# Side-chain edits in a minibinder against an acyl-CoA dehydrogenase domain

The target is an acyl-CoA dehydrogenase/oxidase C-terminal domain-containing protein from Actinomycetes, possibly represented here by a single domain. Its binding site consists mainly of helices and a short connecting loop, with hydrophobic side chains lying among charged ones.

Target sequence: MGLHAIPTTSAFWDDAPLATDRLIGAEGQGLQIAFSALDSGRLGVAACATGLAQAALDAATAYPHERTTFGRRIIDHQGLGFLLADMAAAVDSARATYVDAARRRDHGRPYTRQASVAKLTATDAAMKVTTDAVQVFGGYGYTRDFPVERYMREAKIMQIFEGTNQIQRLIISRQLAH

Starting binder: QLTEKHFAFMAAISQDLAKVEYQLFERAENGDDDPKEIRRLIRREAKKIVKKHGGDPELVKLVTAQFRSAAEALFRDQ

Structure prediction before any mutation:
């Protein structure tokens, strides 16, 4: 834990700590990131959920099997492209939100609302993006090598950990009333 | 370390988690914010949940941590 407290917050939160890859040895980093997030509170869960969503997007982008589709199925390419774009937008928005909350914390500014917003949005994004990844792979006959069910379970658990997303909404509401 | 059993357990208790979190919110709204009483409430409810669901006693620490995060956000930050 302490050795993974990186001096630069964006490097720690954005680029998935390389130390966690060594513990699991698997391509899916979501489980290791989830363990690390429990030690870092709401912002740690936000970073973990964003990383899980990024992993699902990367996996969904790495399988361009539809390029072998005969007849130039532009409709199929456009539909896939729009789904991937929506996934990327969710990931990028979640990352920007938790990085801002982490920056506020690091500068000693109040950040209670921002931390709850970041946790809420990142874990909802992770659930959406992992679900959308299933649709991408459903078009190919779902492969055993992509652990989408595990990713979806991990996304769901992050909606529960460090306060359920219900309490995040209550915390935000209380902050807005003041 | 967290395992698949821990994830399954946390998912199974999510309704009980939400109920206790709502109690913490109500206490915050009512100004009932004595730190010692909040810590006692959290530990007691965590133990009840783990026992109710047949969980390993070691899980009390995990559940307690969930309520501690919510309490910190409700009672300490302005």
């Amino acid at each position: 834990m302490g050795l993974h407290a990186i001096p630069t917050t964006s490097a720690f939160w954005d680029d998935a700590p390389l130390a966690t890859d060594r513990l699991i040895g698997a391509e899916g980093q979501g489980l290791q990131i989830a363990f690390s997030a429990l030690d870092s509170g709401r912002l740690g869960v936000a970073a973990c959920a964003t990383g899980l969503a990024q992993a699902a997007l990367d996996a969904a982008t790495a399988y361009p099997h539809e390029r072998t589709t005969f007849g130039r199925r532009i409709i199929d390419h456009q539909g896939l492209g729009f789904l991937l774009a929506d996934m990327a937008a969710a990931v990028d928005s979640a990352r920007a939100t938790y990085v801002d909350a982490a920056r506020r914390r690091d500068h000693g500014r109040p950040y209670t609302r921002q931390a709850s917003v970041a946790k809420l949005t990142a874990t909802d994004a992770a659930m959406k993006v992992t679900t959308d990844a299933v649709q991408v792979f459903g078009g190919y006959g779902y492969t055993r090598d992509f652990p989408v069910e595990r990713y979806m379970r991990e996304a769901k658990i992050m909606q529960i950990f460090e306060g359920t997303n219900q309490i995040q909404r209550l915390i935000i509401s209380r902050q807005l009333a003041h | 370390q967290l395992t698949e059993k821990h994830f399954a357990f946390m998912a199974a208790i999510s309704q009980d988690l939400a109920k206790v979190e709502y109690q913490l919110f109500e206490r915050a709204e009512n100004g009932d914010d004595d730190p010692k009483e909040i810590r006692r409430l959290i530990r007691r409810e965590a133990k009840k949940i783990v026992k109710k669901h047949g969980g390993d006693p070691e899980l009390v620490k995990l559940v307690t941590a969930q309520f501690r995060s919510a309490a910190e956000a409700l009672f300490r930050d302005q």

The 78-residue binder meets the site chiefly through its first and third helices. Each variant is made from, and compared with, the best design so far, called the incumbent. All structures and effects described here come from computation, not from experiment.

## 1. A18Q, Y22E, A28V and A70G

In helix 1, binder Y22 rests on target L170, while A18 and A28 graze target Q166 and R174. Binder A70, in helix 3, lies against target I167. The variant is predicted to bind far worse and has no reliable pose. Lost hydrophobic contact or a helix loosened by glycine could be responsible, but the edits cannot be separated.

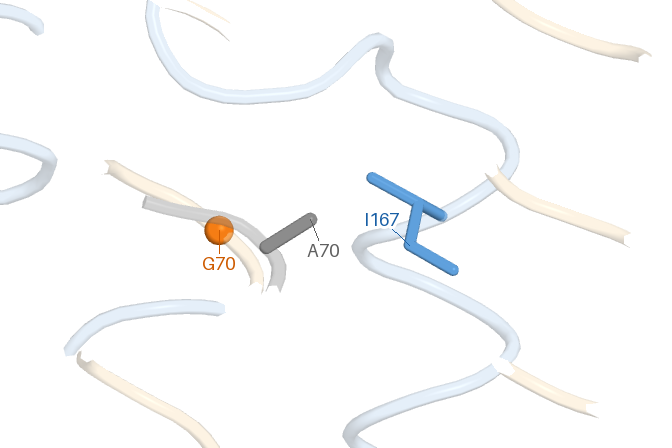
Binder edit A70G beside target I167, with the old side chain gray, the new one orange and target residues blue. In every panel, a dashed line is a polar contact in that particular model; the discussion ignores those that don't recur across predictions.

## 2. E21H, Y22W, A70V and L74M

Binder E21 hydrogen-bonds to target T164, including its backbone, and lies against I167. Binder Y22, A70 and L74 cover target L170, I167 and I171, respectively. Predicted binding is much worse, and no dependable pose emerges. Histidine may be unable to reproduce the glutamate's hydrogen bonds, although the other edits could also contribute.

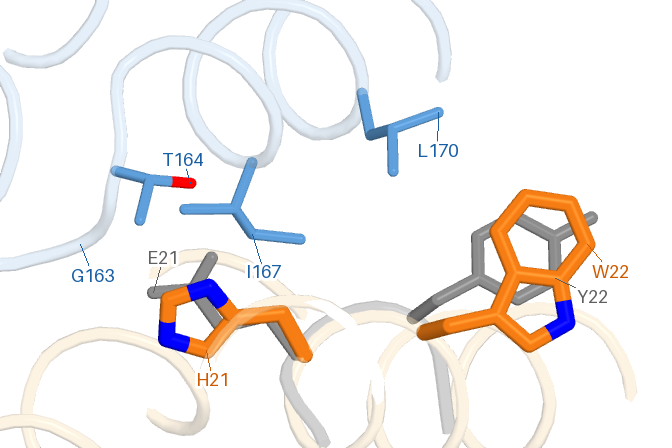
Binder edits E21H and Y22W with target G163, T164, I167 and L170.

## 3. F7I, L17I, A18S and A73G

Binder F7 contacts target E154 and I157, and binder A73 meets target I171. Binder L17 skims target I160 and T164, and A18 skims target Q166. The variant is predicted to bind about as well as the incumbent, which stays.

Binder I7 keeps the I157 contact, while G73 hardly reaches the target. In a shifted pose, binder Q66 and S69 gain hydrogen bonds and D77 loses its packing on target T112, so gains and losses may cancel.

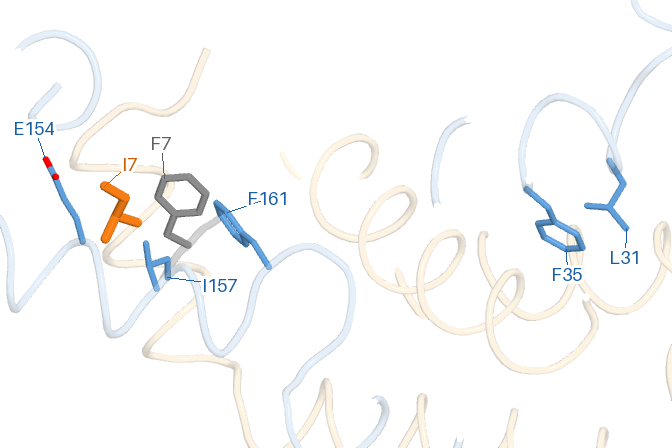
Binder edit F7I near target E154, I157 and F161.

## 4. F7M and A73Q

Binder F7 again starts against target E154 and I157, and A73 against target I171. This pair is predicted to bind better and becomes the incumbent.

Binder M7 retains I157. Binder Q73 contacts target R42 and I171 and hydrogen-bonds to Q168 and the E162 backbone. Its amide plausibly reaches polar partners unavailable to alanine, though neither edit is tested alone. As the pose shifts, binder L74 moves from target I171 to I167 and gains a backbone hydrogen bond to target R174.

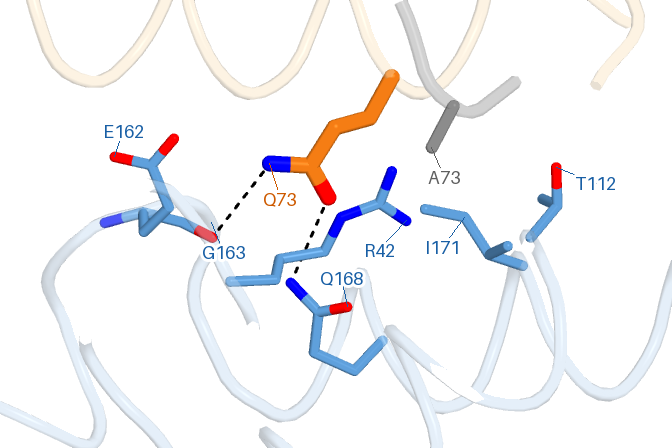
Binder edit A73Q among target R42, E162, Q168 and I171.

## 5. S14E

Binder S14, in helix 1, sits against target I160. With glutamate here the design is predicted to bind better, and the edit is carried forward.

Binder E14 preserves the I160 contact and forms a salt bridge with target K156. This charge pairing is the likely source of the gain, perhaps helped by a new hydrogen bond from binder Q66 to the target's I160 backbone.

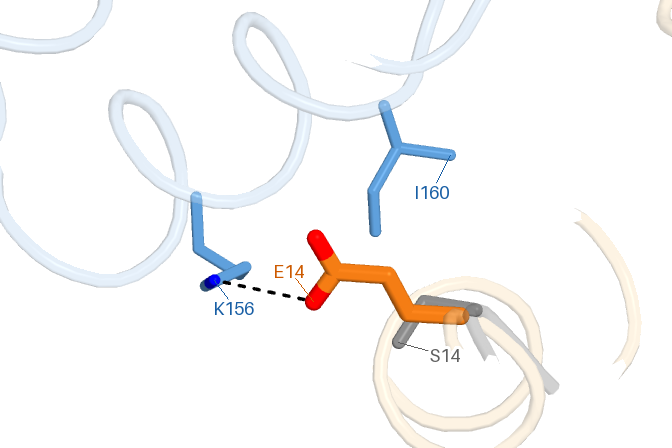
Binder edit S14E beside target K156 and I160.

## 6. E14R and L17E

Binder E14 pairs with target K156 and touches I160, whereas binder L17 only brushes target I160 and T164. The prediction is for far worse binding.

Binder R14 now places a positive charge near K156, E17 makes little contact, and Q66 loses its bond to the target's I160 backbone. Exchanging attraction for repulsion is a probable cause, although L17E may share the cost.

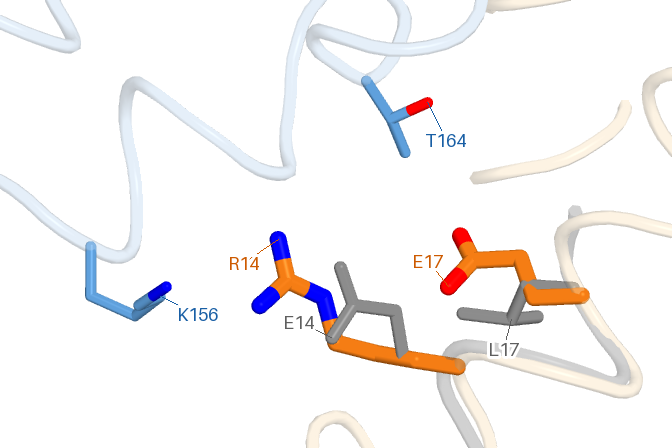
Binder edits E14R and L17E with target K156 and T164.

## 7. E4R, A11I, A70V and E72A

Binder E4 forms a salt bridge with target R153, and A11 lies at the fringe of target K156, I157 and I160. Binder A70 by now has no stable contact, and E72 touches target L38. Together the edits are predicted to bind better, and all pass into the new incumbent.

Binder I11 settles against target K156 and I160, and both V70 and F25 gain contact with target I167. Binder A72 loses its contact, and R4 faces the like charge of R153. Fuller hydrophobic packing seems to outweigh these losses, but no single edit can be credited.

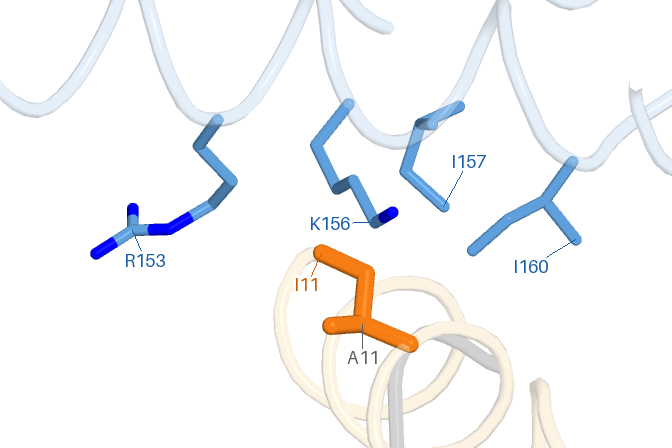
Binder edit A11I near target R153, K156, I157 and I160.

## 8. Q1S

The binder's first residue, Q1, has no lasting contact with the target. Predicted binding is essentially unchanged, and the edit is not kept. Serine only grazes target Q32, probably too lightly to matter.

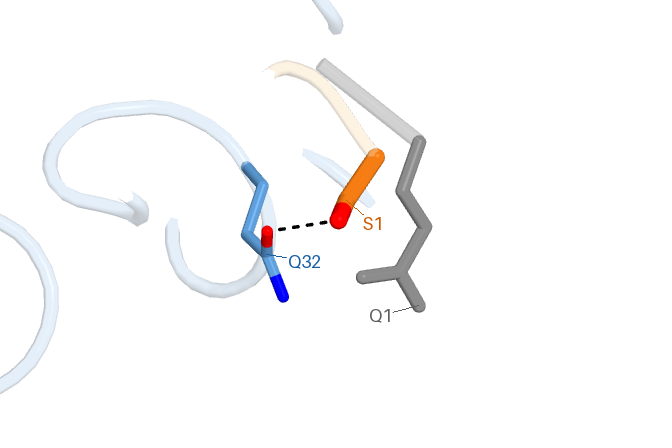
Binder edit Q1S beside target Q32.

## 9. Q78W

At the binder's other end, Q78 brushes target T112. The variant is predicted to bind much like the incumbent, which remains. Tryptophan finds no stable partner, so its large ring apparently adds nothing to the interface.

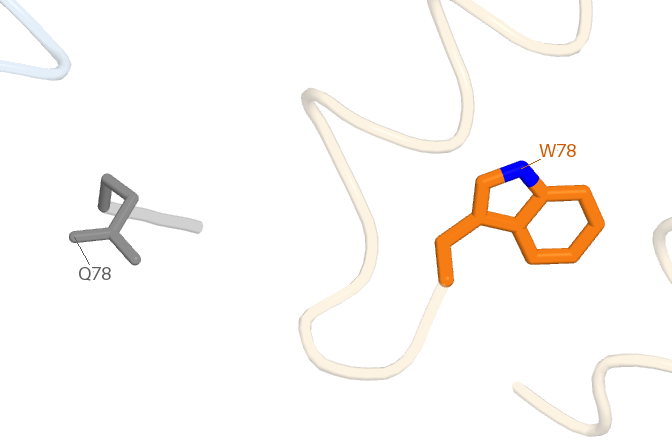
Binder edit Q78W, with no target residue close enough to be drawn.

## 10. E14D, E21L, Q66M and S69T

Binder E14 pairs with target K156. The others engage the target's loop region through hydrogen bonds: E21 to T164, Q66 to the backbone of I160 and E162, and S69 to E162. This combination is predicted to bind far worse, with no credible pose. Leucine and methionine lack the polar groups of the residues they replace, which may leave the loop without partners.

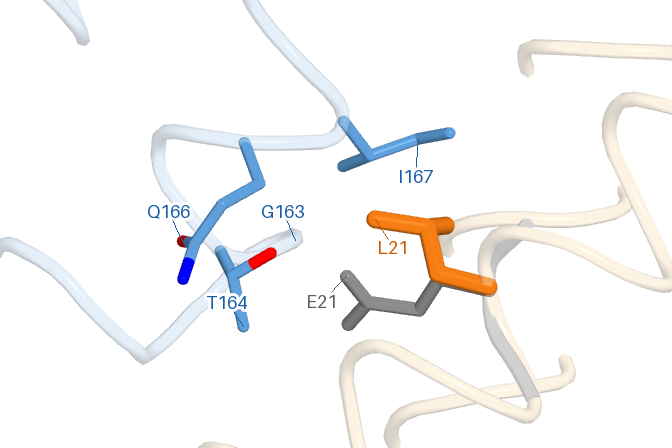
Binder edit E21L near target G163, T164, Q166 and I167.

## 11. E14D, E21Q, Q66F and L74Y

Binder E14, E21 and Q66 start from the same polar contacts, while L74 now lies on target I171 and bonds through its backbone to target R174. Much worse binding is predicted, and the pose is again unresolved. Phenylalanine cannot supply the glutamine's hydrogen bonds, and the added rings may crowd the interface, but individual effects are unknown.

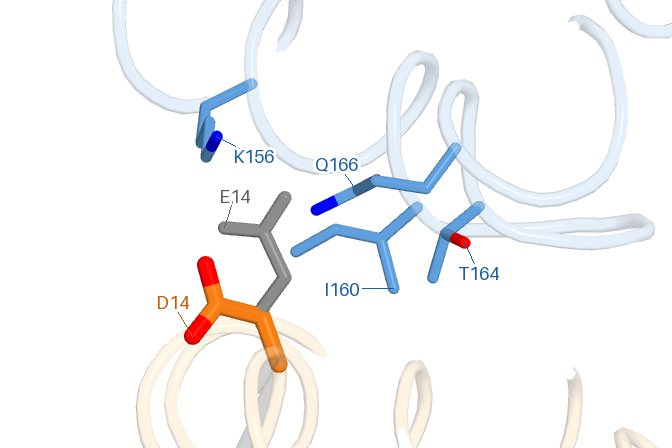
Binder edit E14D with target K156, I160, T164 and Q166.

## 12. L2M, M7Q, F25I and Q66E

Binder L2 touches target F161, M7 touches target I157, and F25 spans target I167, L170 and R174. Binder Q66 bonds to the target backbone at I160 and E162. The variant is predicted to bind far worse.

Binder M2 keeps F161, and Q7 hydrogen-bonds to target R153. Binder I25 loses R174, V70 leaves target I167, and E66 bonds to the target backbone at E162 and G163 but no longer I160. Thinner packing and a carboxylate unable to donate hydrogen bonds are both plausible causes.

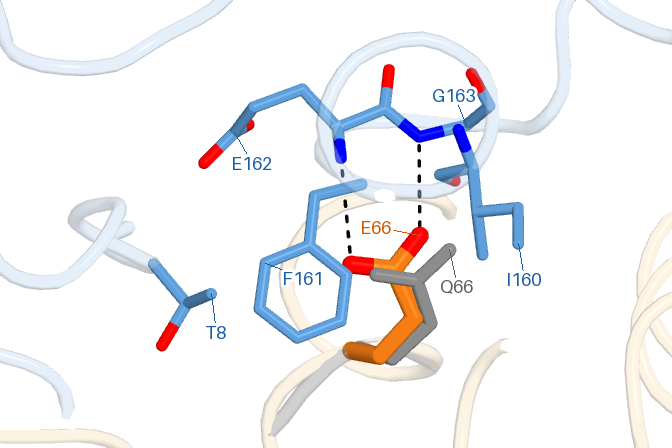
Binder edit Q66E beside target I160, F161, E162 and G163.

## 13. Q1M, E21H, F25A and Q73Y

Binder Q1 makes no regular contact, but E21 bonds to target T164, F25 covers target I167, L170 and R174, and Q73 bonds to target E162 and Q168. Here the modelled binding is far worse.

The binder adopts a different pose, with H21 on target C48 and M158 and Y73 on target I157 and F161. Removing several anchors at once probably leaves too little to hold the earlier arrangement.

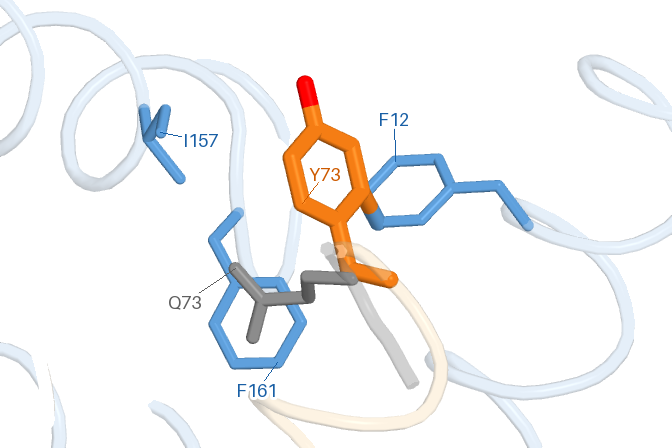
Binder edit Q73Y with target F12, I157 and F161.

## 14. K5R and R76G

Neither binder K5 nor R76 engages the target consistently. The variant is predicted to bind neither better nor worse, and is set aside. The replacements also lack stable contacts, as would be expected for positions outside the interface.

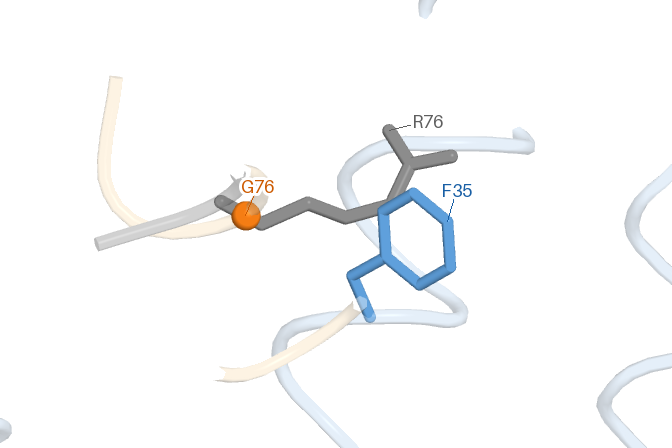
Binder edit R76G with target F35.

## 15. Q1T, R4Y, E14D and L74Y

Binder Q1 lacks a steady partner, R4 is near target R153, E14 pairs with target K156, and L74 meets target I171 and R174. These edits are predicted to make binding far worse.

Binder T1 stays free, Y4 touches target R150, and D14 preserves the salt bridge. Binder Y74 contacts target I167 and I171 but loses the backbone bond to R174, while F25 leaves I167. The tyrosine at 74 may disturb this patch, though the contacts do not readily explain so large a loss.

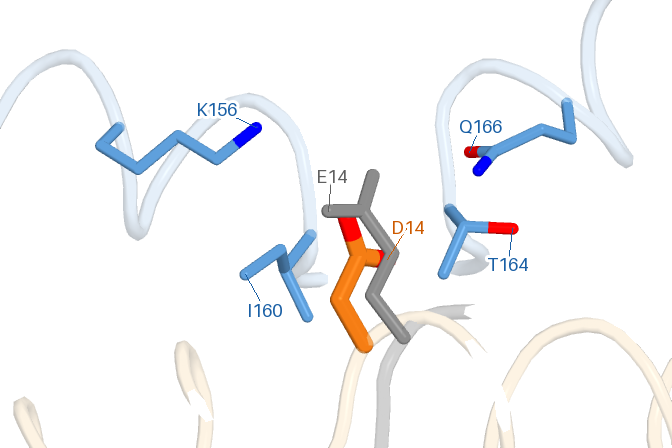
Binder edit E14D near target K156, I160, T164 and Q166.

## 16. Y22E

Binder Y22 lies against target L170. Predicted binding stays about level, and the incumbent keeps its tyrosine. Glutamate scarcely reaches L170, so this contact appears dispensable, and Y22E alone is unlikely to explain variant 1.

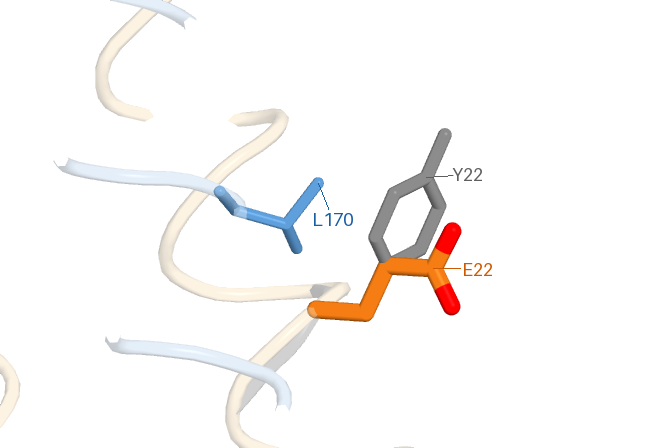
Binder edit Y22E beside target L170.

## 17. R4Y, M7I, E21A and D77L

Binder R4 neighbors target R153, M7 rests on target I157, E21 bonds to target T164, and D77 skims target T112. The variant is predicted to bind worse.

The binder docks differently, with I7 on target V99, A102 and R103 and L77 on target F161. Since isoleucine at 7 is tolerated in variant 3, losing the E21 hydrogen bonds is a likelier cause.

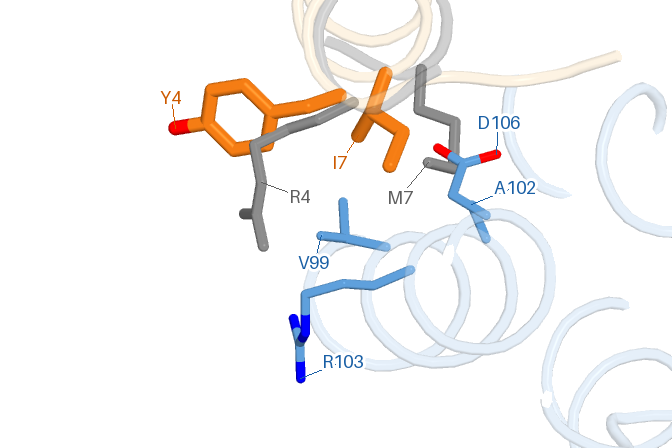
Binder edits M7I and R4Y with target V99, A102, R103 and D106.

## 18. T3S, M7Q, L41F and Q78R

Binder M7 contacts target I157 and Q78 brushes target T112, while T3 and the helix 2 residue L41 have no persistent contact. No appreciable change in binding is predicted, so the incumbent stands.

Binder Q7 trades I157 for a hydrogen bond and packing with target R153, and the other new residues remain unengaged. This apparently even exchange suggests that M7Q is not the main liability in variant 12.

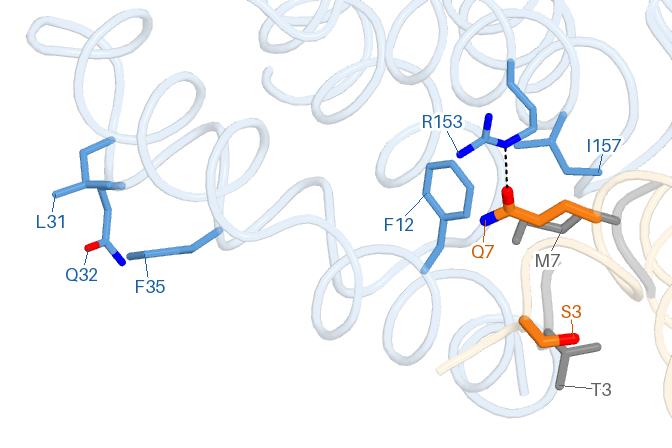
Binder edit M7Q, made alongside T3S, with target F35, R153 and I157.

## The resulting design and what the target favors

The best design is variant 7, which carries E4R, F7M, A11I, S14E, A70V, E72A and A73Q. It is predicted to bind far better than the starting binder, with a confidently modelled interface.

Final binder: QLTRKHMAFMIAIEQDLAKVEYQLFERAENGDDDPKEIRRLIRREAKKIVKKHGGDPELVKLVTAQFRSVAAQLFRDQ

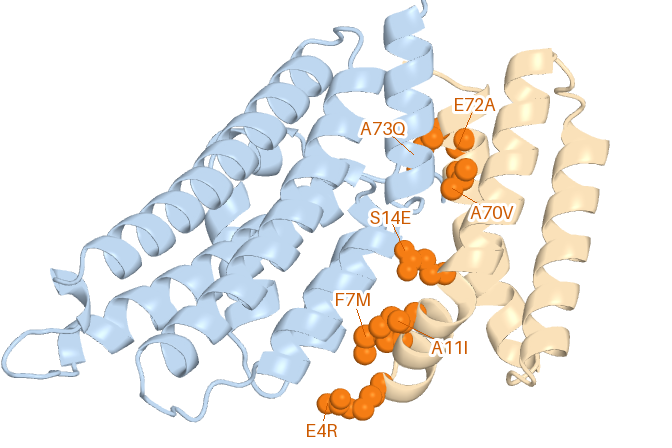
The final complex, with the target pale blue, the binder pale orange and side chains that differ from the start as orange spheres.

The predictions favor polar anchors along the target's loop: binder E21 at target T164, Q66 at the backbone of target I160 and E162, S69 at target E162, and Q73 reaching target E162 and Q168. An acidic residue at binder position 14 suits target K156, with glutamate the only improvement shown by a single edit.

Around these anchors, the models favor hydrophobic side chains: binder L2 and M10 on target F161, I11 on target I160, F25 and V70 on target I167, and L74 on target I171. Binder positions 7 and 22 and the terminal residues appear permissive.

The predictions argue against a positive charge at binder position 14 and against replacing E21, F25, Q66 or L74. Every variant that makes such a change is predicted to bind worse, although each also carries other edits, so these cautions remain inferences.